# Designing an antibody Fv against a Pseudomonas DUF3203 family protein

Target sequence: MITLTDINRRQHFLAPNAIARVQEAGTSSQWHGVCAIVHTFDGQMLEVRERAADIARQVGMHREE

Starting Fv, with each chain numbered sequentially: VH: EVQLLESGGGLVQPGGSLRLSCAASGITFDDDDFLYWVRQAPGKGLEWIGSIEDEDGDKTYYADSAKGRFTISRDNSKNTLYLQMNSLRAEDTAVYYCARLTVRGGEPDNLWGQGTLVTVSS VL: DIQMTQSPSSLSASVGDRVTITCQASESISSDNLAWYQQKPGKAPKLLIYRADTLQSGVPSRFSGSGSGTDFTLTISSLQPEDFATYYCQQSTTRDNPRYTFGGGTKVEIK

All structures and binding outcomes here were predicted by computation, and none was measured.

## CDR-H3 and CDR-L3

The first mutant combined heavy-chain Val103 to Gly, heavy-chain Arg104 to Lys and light-chain Arg95 to Lys. The predicted verdict was strongly detrimental, and the starting design remained the incumbent. Val103 had packed against target Thr27, Gln30 and Trp31, while Arg95 had formed a salt bridge with target Glu47. Arg104 had only grazed the target. Glycine offers no side chain for packing, but no reliable pose emerged to show which replacement mattered.

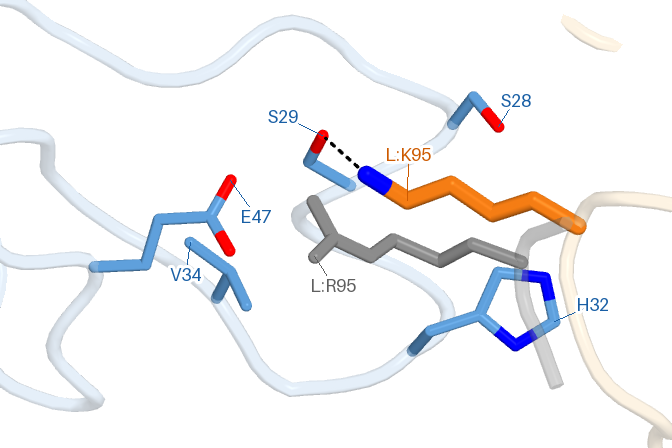
Light-chain Arg95 (gray) to Lys (orange), with target residues in blue, including Ser29, His32 and Glu47. Only one of the repeated predictions is pictured each time, with dashes for its possible hydrogen bonds; the discussion ignores those that don't recur across predictions.

Following heavy-chain Leu101 to Ile, the Fv was predicted to bind more weakly. Leucine had packed against both Thr27 and Trp31 of the target, whereas isoleucine reached only Trp31, and several light-chain contacts shifted. Branching closer to the backbone probably made it less able to span the two residues.

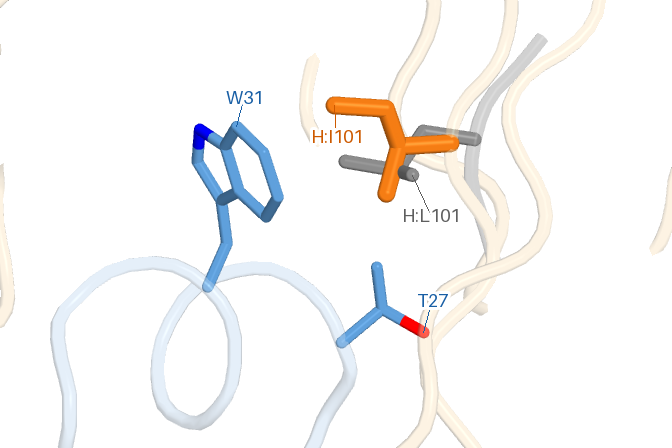
Heavy-chain Leu101 to Ile, beside target Thr27 and Trp31.

Heavy-chain Phe34 to Gln with light-chain Ser92 to Arg appeared to impair predicted binding. Glutamine kept the ring's packing on target Thr27 but not on Ser28, which also lost its hydrogen bond to heavy-chain Glu53. Arg92 packed on target Trp31 and bonded to His32 through its backbone, in place of serine's side-chain bond. Either replacement could have been responsible.

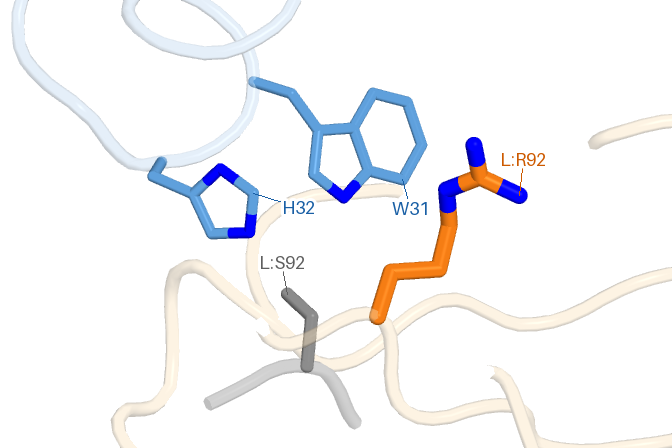
Light-chain Ser92 to Arg, beside target Trp31 and His32.

## Around the target's Thr27 to His32 helix

Heavy-chain Phe34 to Trp, heavy-chain Val103 to Ala and light-chain Arg51 to Ala were scored together as strongly detrimental to predicted binding. No dependable pose was found. The mutant enlarged a ring lying against the target helix, trimmed the valine packed on it, and removed the arginine that had bonded to the backbone of target Gln30. Their separate effects were unresolved.

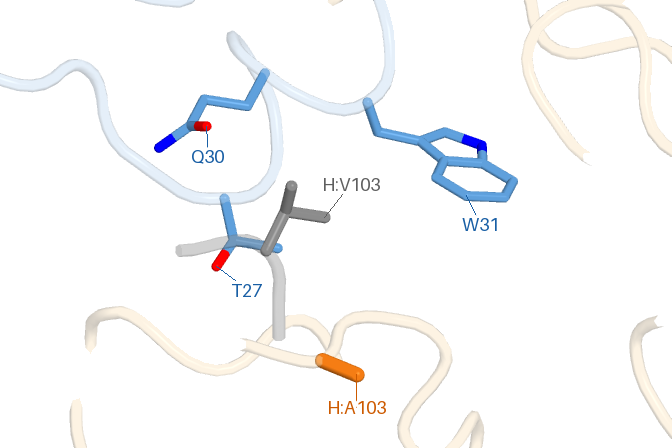
Heavy-chain Val103 to Ala, laid onto the earlier design's pose, with target Thr27, Gln30 and Trp31.

After light-chain Thr94 to Ser, the Fv was expected to bind about as strongly as before, and the incumbent stayed. Both residues merely brushed target His32, suggesting that threonine's methyl group contributed little.

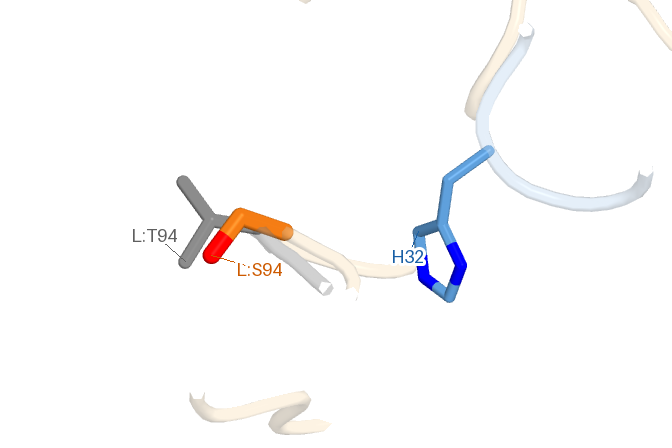
Light-chain Thr94 to Ser, near target His32.

Heavy-chain Asp32 to Glu with light-chain Ala35 to Leu appeared to impair predicted binding severely. Asp32 had packed on target Gly26 and Thr27 and hydrogen-bonded to the latter's backbone and side chain. Ala35 had lain against target Trp31. Longer side chains may have crowded these close contacts, although the mutant gave no trustworthy pose to confirm it.

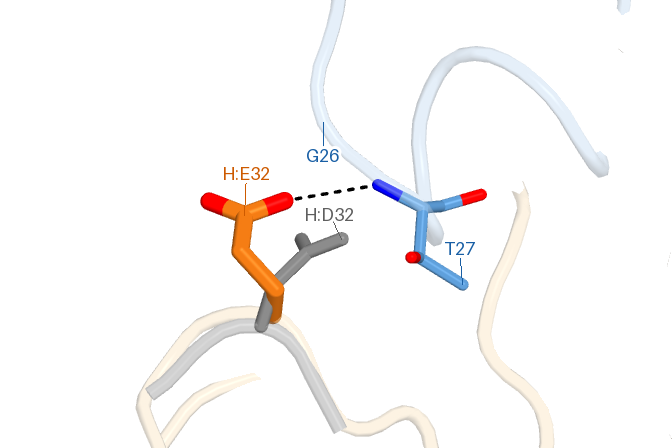
Heavy-chain Asp32 to Glu, beside target Gly26 and Thr27.

## The edges of the interface

For heavy-chain Val103 to Ile with heavy-chain Gly105 to Gln, the computed verdict was beneficial, and this mutant became the incumbent. Ile103 preserved valine's packing and its backbone bonds to target Thr27 and Gln30. Gly105 had offered only backbone bonds, to target Glu24 and Arg51. Glutamine kept these, packed on target Glu24 and Ala53, and added hydrogen bonds to Glu24 and the backbone of Ala52 and Ala53. Heavy-chain Pro108 lost its packing on target Trp31. An amide can both donate and accept hydrogen bonds, which plausibly suited this polar patch, but neither replacement was tested alone.

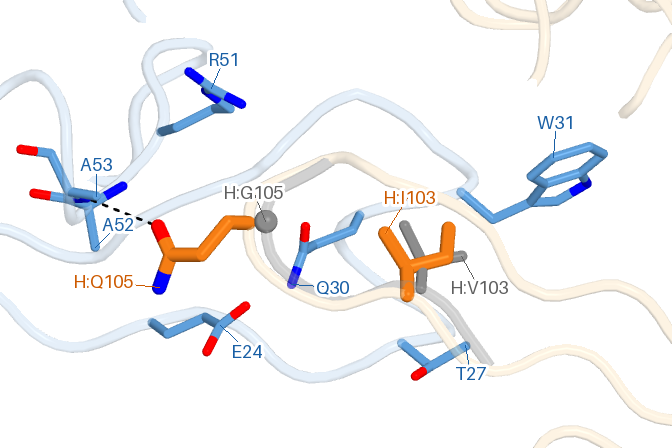
Heavy-chain Val103 to Ile and Gly105 to Gln, with target residues including Glu24, Thr27, Trp31, Ala52 and Ala53.

Following light-chain Ser30 to Val, the Fv was predicted to bind more strongly, and it became the new incumbent. Serine had hydrogen-bonded to target Arg9, whereas valine made no lasting contact, so the benefit was probably indirect. Light-chain Ser31 gained packing on target Ile7 and a backbone bond to target Arg49, and heavy-chain Phe34 reached target Trp31. Some contacts were lost, including the salt bridge from light-chain Asp32 to target Arg49.

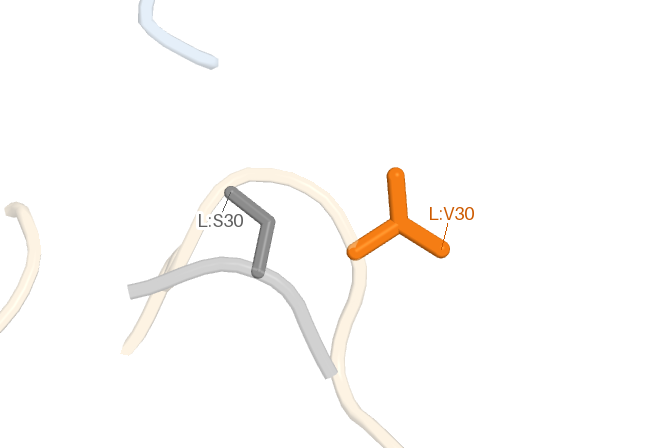
Light-chain Ser30 to Val, with the old binder laid onto the new pose and no target residue close enough to draw.

Light-chain Arg99 to Ser appeared to have little effect on predicted binding and was not kept. Neither residue held a contact with the target. Elsewhere, two light-chain hydrogen bonds to target His32 formed, while heavy-chain Phe34 lost its packing on target Trp31.

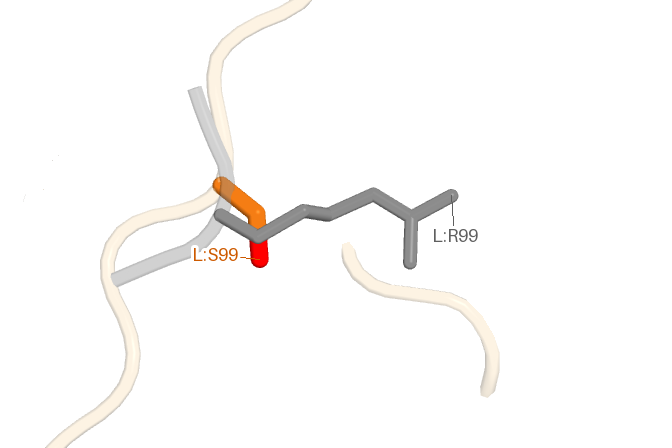
Light-chain Arg99 to Ser, with no target residue close enough to draw.

## CDR-H1, CDR-L1 and their neighbors

The mutant pairing heavy-chain Phe34 to Tyr with heavy-chain Arg104 to Phe was scored as strongly detrimental to predicted binding. Phe34 had packed on target Thr27, Ser28 and Trp31, but tyrosine only skimmed Thr27. Phe104 gained packing on target Glu24, while heavy-chain Gln105 lost its bond to target Ala52. The added hydroxyl may have fitted poorly, though Phe104 could also have disturbed the interface.

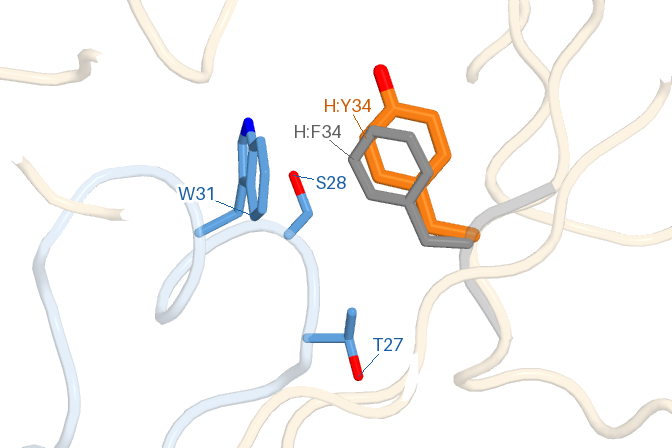
Heavy-chain Phe34 to Tyr, with target Thr27, Ser28 and Trp31.

With light-chain Ser31 to Asn, Asp32 to Phe and Arg95 to Met, the Fv was predicted to bind more weakly. Asn31 lost serine's packing on target Ile7 and backbone bond to target Arg49. The two uncharged replacements at 32 and 95 removed salt bridges to target Arg9 and Glu47, respectively, and put no firm contact in their place. Lost charge pairing was a likely contributor.

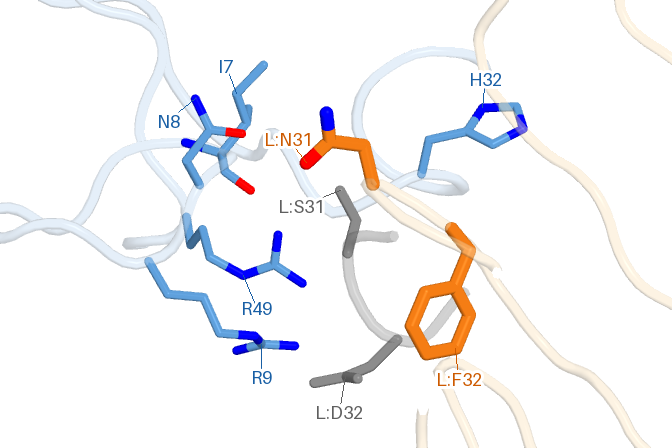
Light-chain Ser31 to Asn and Asp32 to Phe, with target residues including Ile7, Arg9, His32 and Arg49.

Heavy-chain Arg104 to Tyr, light-chain Ser31 to Leu and light-chain Arg51 to Gln together appeared to weaken predicted binding. Tyr104 packed on target Glu24, and Leu31 added packing on target Arg49. Gln51 removed a positive charge near that arginine and exchanged packing on target Gly33 for a bond to the Gln30 backbone. These mostly favorable-looking changes did not explain the outcome.

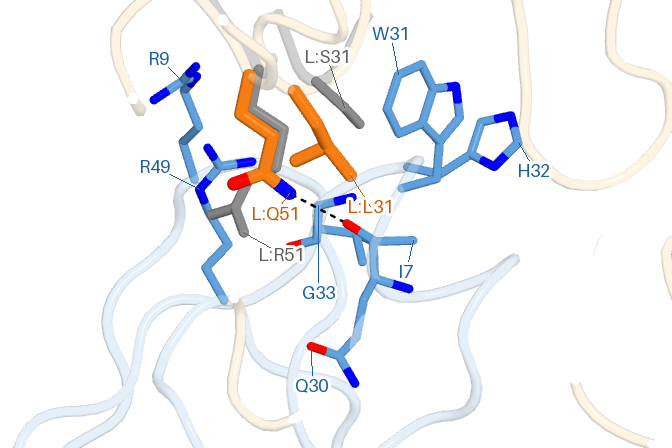
Light-chain Ser31 to Leu and Arg51 to Gln, with target residues including Ile7, Gln30, Gly33 and Arg49.

## The loops flanking target Trp31

For heavy-chain Asp32 to Asn, light-chain Ser92 to Thr and light-chain Tyr100 to Phe, the computed verdict was detrimental. Asn32 kept the hydrogen bonds to target Thr27 but lost aspartate's packing. Thr92 traded a bond to target His32 for one to Trp31 and packed on both, while Phe100 gave up tyrosine's packing on His32. Heavy-chain Phe34 also slipped off target Thr27 and Trp31. Though each replacement was conservative, together they seemed to loosen the fit against the helix.

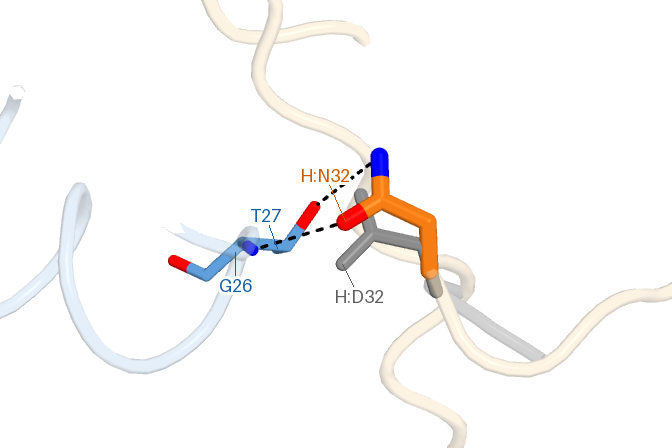
Heavy-chain Asp32 to Asn, beside target Gly26 and Thr27.

Following heavy-chain Ile103 to Phe, the Fv was expected to bind more weakly. The ring still packed on target Thr27, Gln30 and Trp31, but the backbone bonds from position 103 disappeared. Heavy-chain Asp32 also lost its side-chain bonds to target Thr27. Phenylalanine was probably too bulky to let the loops sit as close as valine or isoleucine had.

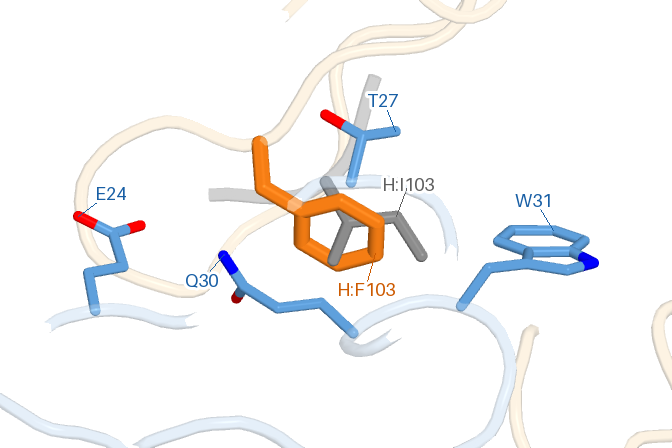
Heavy-chain Ile103 to Phe, with target Glu24, Thr27, Gln30 and Trp31.

Light-chain Thr93 to His, Thr94 to Ser and Arg99 to Ser appeared to improve predicted binding, and this mutant became the incumbent. His93 and Ser94 only grazed target His32, and Ser99 made no stable contact. Elsewhere in the light chain, Ser31 and Arg51 gained hydrogen bonds to target Arg49, and Asn33 gained one to the backbone of target His32. A few contacts were lost, including the packing of light-chain Leu47 on target Trp31. Ser94 and Ser99 had each been neutral alone, which hinted at His93 or the combination acting through a shift in the loops.

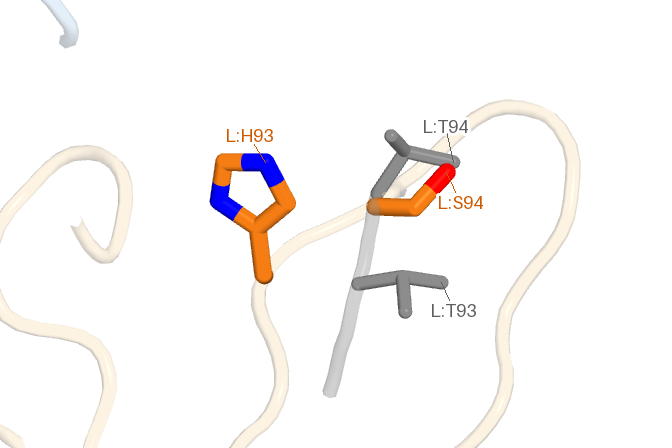
Light-chain Thr93 to His and Thr94 to Ser, with no target residue close enough to draw.

## What the target wants from a binder

That last mutant was the best design, with a confidently modelled interface and far better predicted binding than the start. It carried heavy-chain Ile103 and Gln105 and light-chain Val30, His93, Ser94 and Ser99. In its model, Val30 now packed on target Ile7.

Final sequence: VH: EVQLLESGGGLVQPGGSLRLSCAASGITFDDDDFLYWVRQAPGKGLEWIGSIEDEDGDKTYYADSAKGRFTISRDNSKNTLYLQMNSLRAEDTAVYYCARLTIRQGEPDNLWGQGTLVTVSS VL: DIQMTQSPSSLSASVGDRVTITCQASESIVSDNLAWYQQKPGKAPKLLIYRADTLQSGVPSRFSGSGSGTDFTLTISSLQPEDFATYYCQQSHSRDNPSYTFGGGTKVEIK

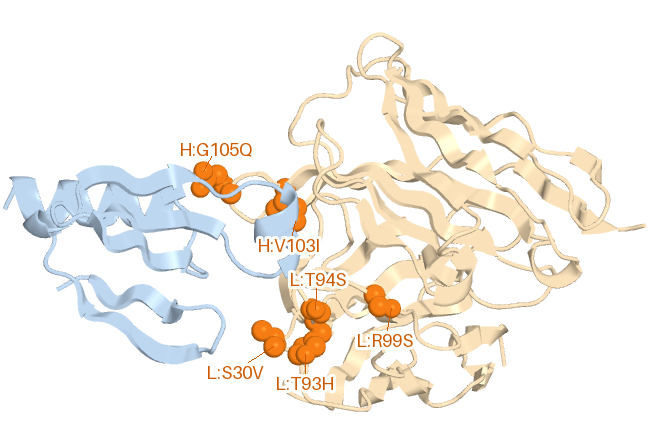
The final complex, with the target pale blue, the binder pale orange and side chains that differ from the start as orange spheres.

The predictions favored a close nonpolar fit against target Thr27 and Trp31, provided by heavy-chain Phe34, Leu101 and a medium-sized branched residue at 103. Light-chain Ala35, Tyr50, Ser92 and Tyr100 completed the packing around target Trp31. Polar groups surrounded this core: heavy-chain Asp32 at target Thr27, heavy-chain Glu53 at target Ser28, and heavy-chain Gln105 at target Glu24, Ala52 and Ala53. Light-chain Asp32 and Arg95 supplied opposite charges for target Arg9 and Glu47.

The clearest replacements to avoid, each tested alone, were heavy-chain Ile101 and Phe103. Combined mutants also argued, less directly, against shrinking heavy-chain 103, altering heavy-chain Asp32 or Phe34, or removing the light-chain salt bridges. The predictions favored preserving the core while extending contacts at its edges, including through light-chain positions that made little contact themselves.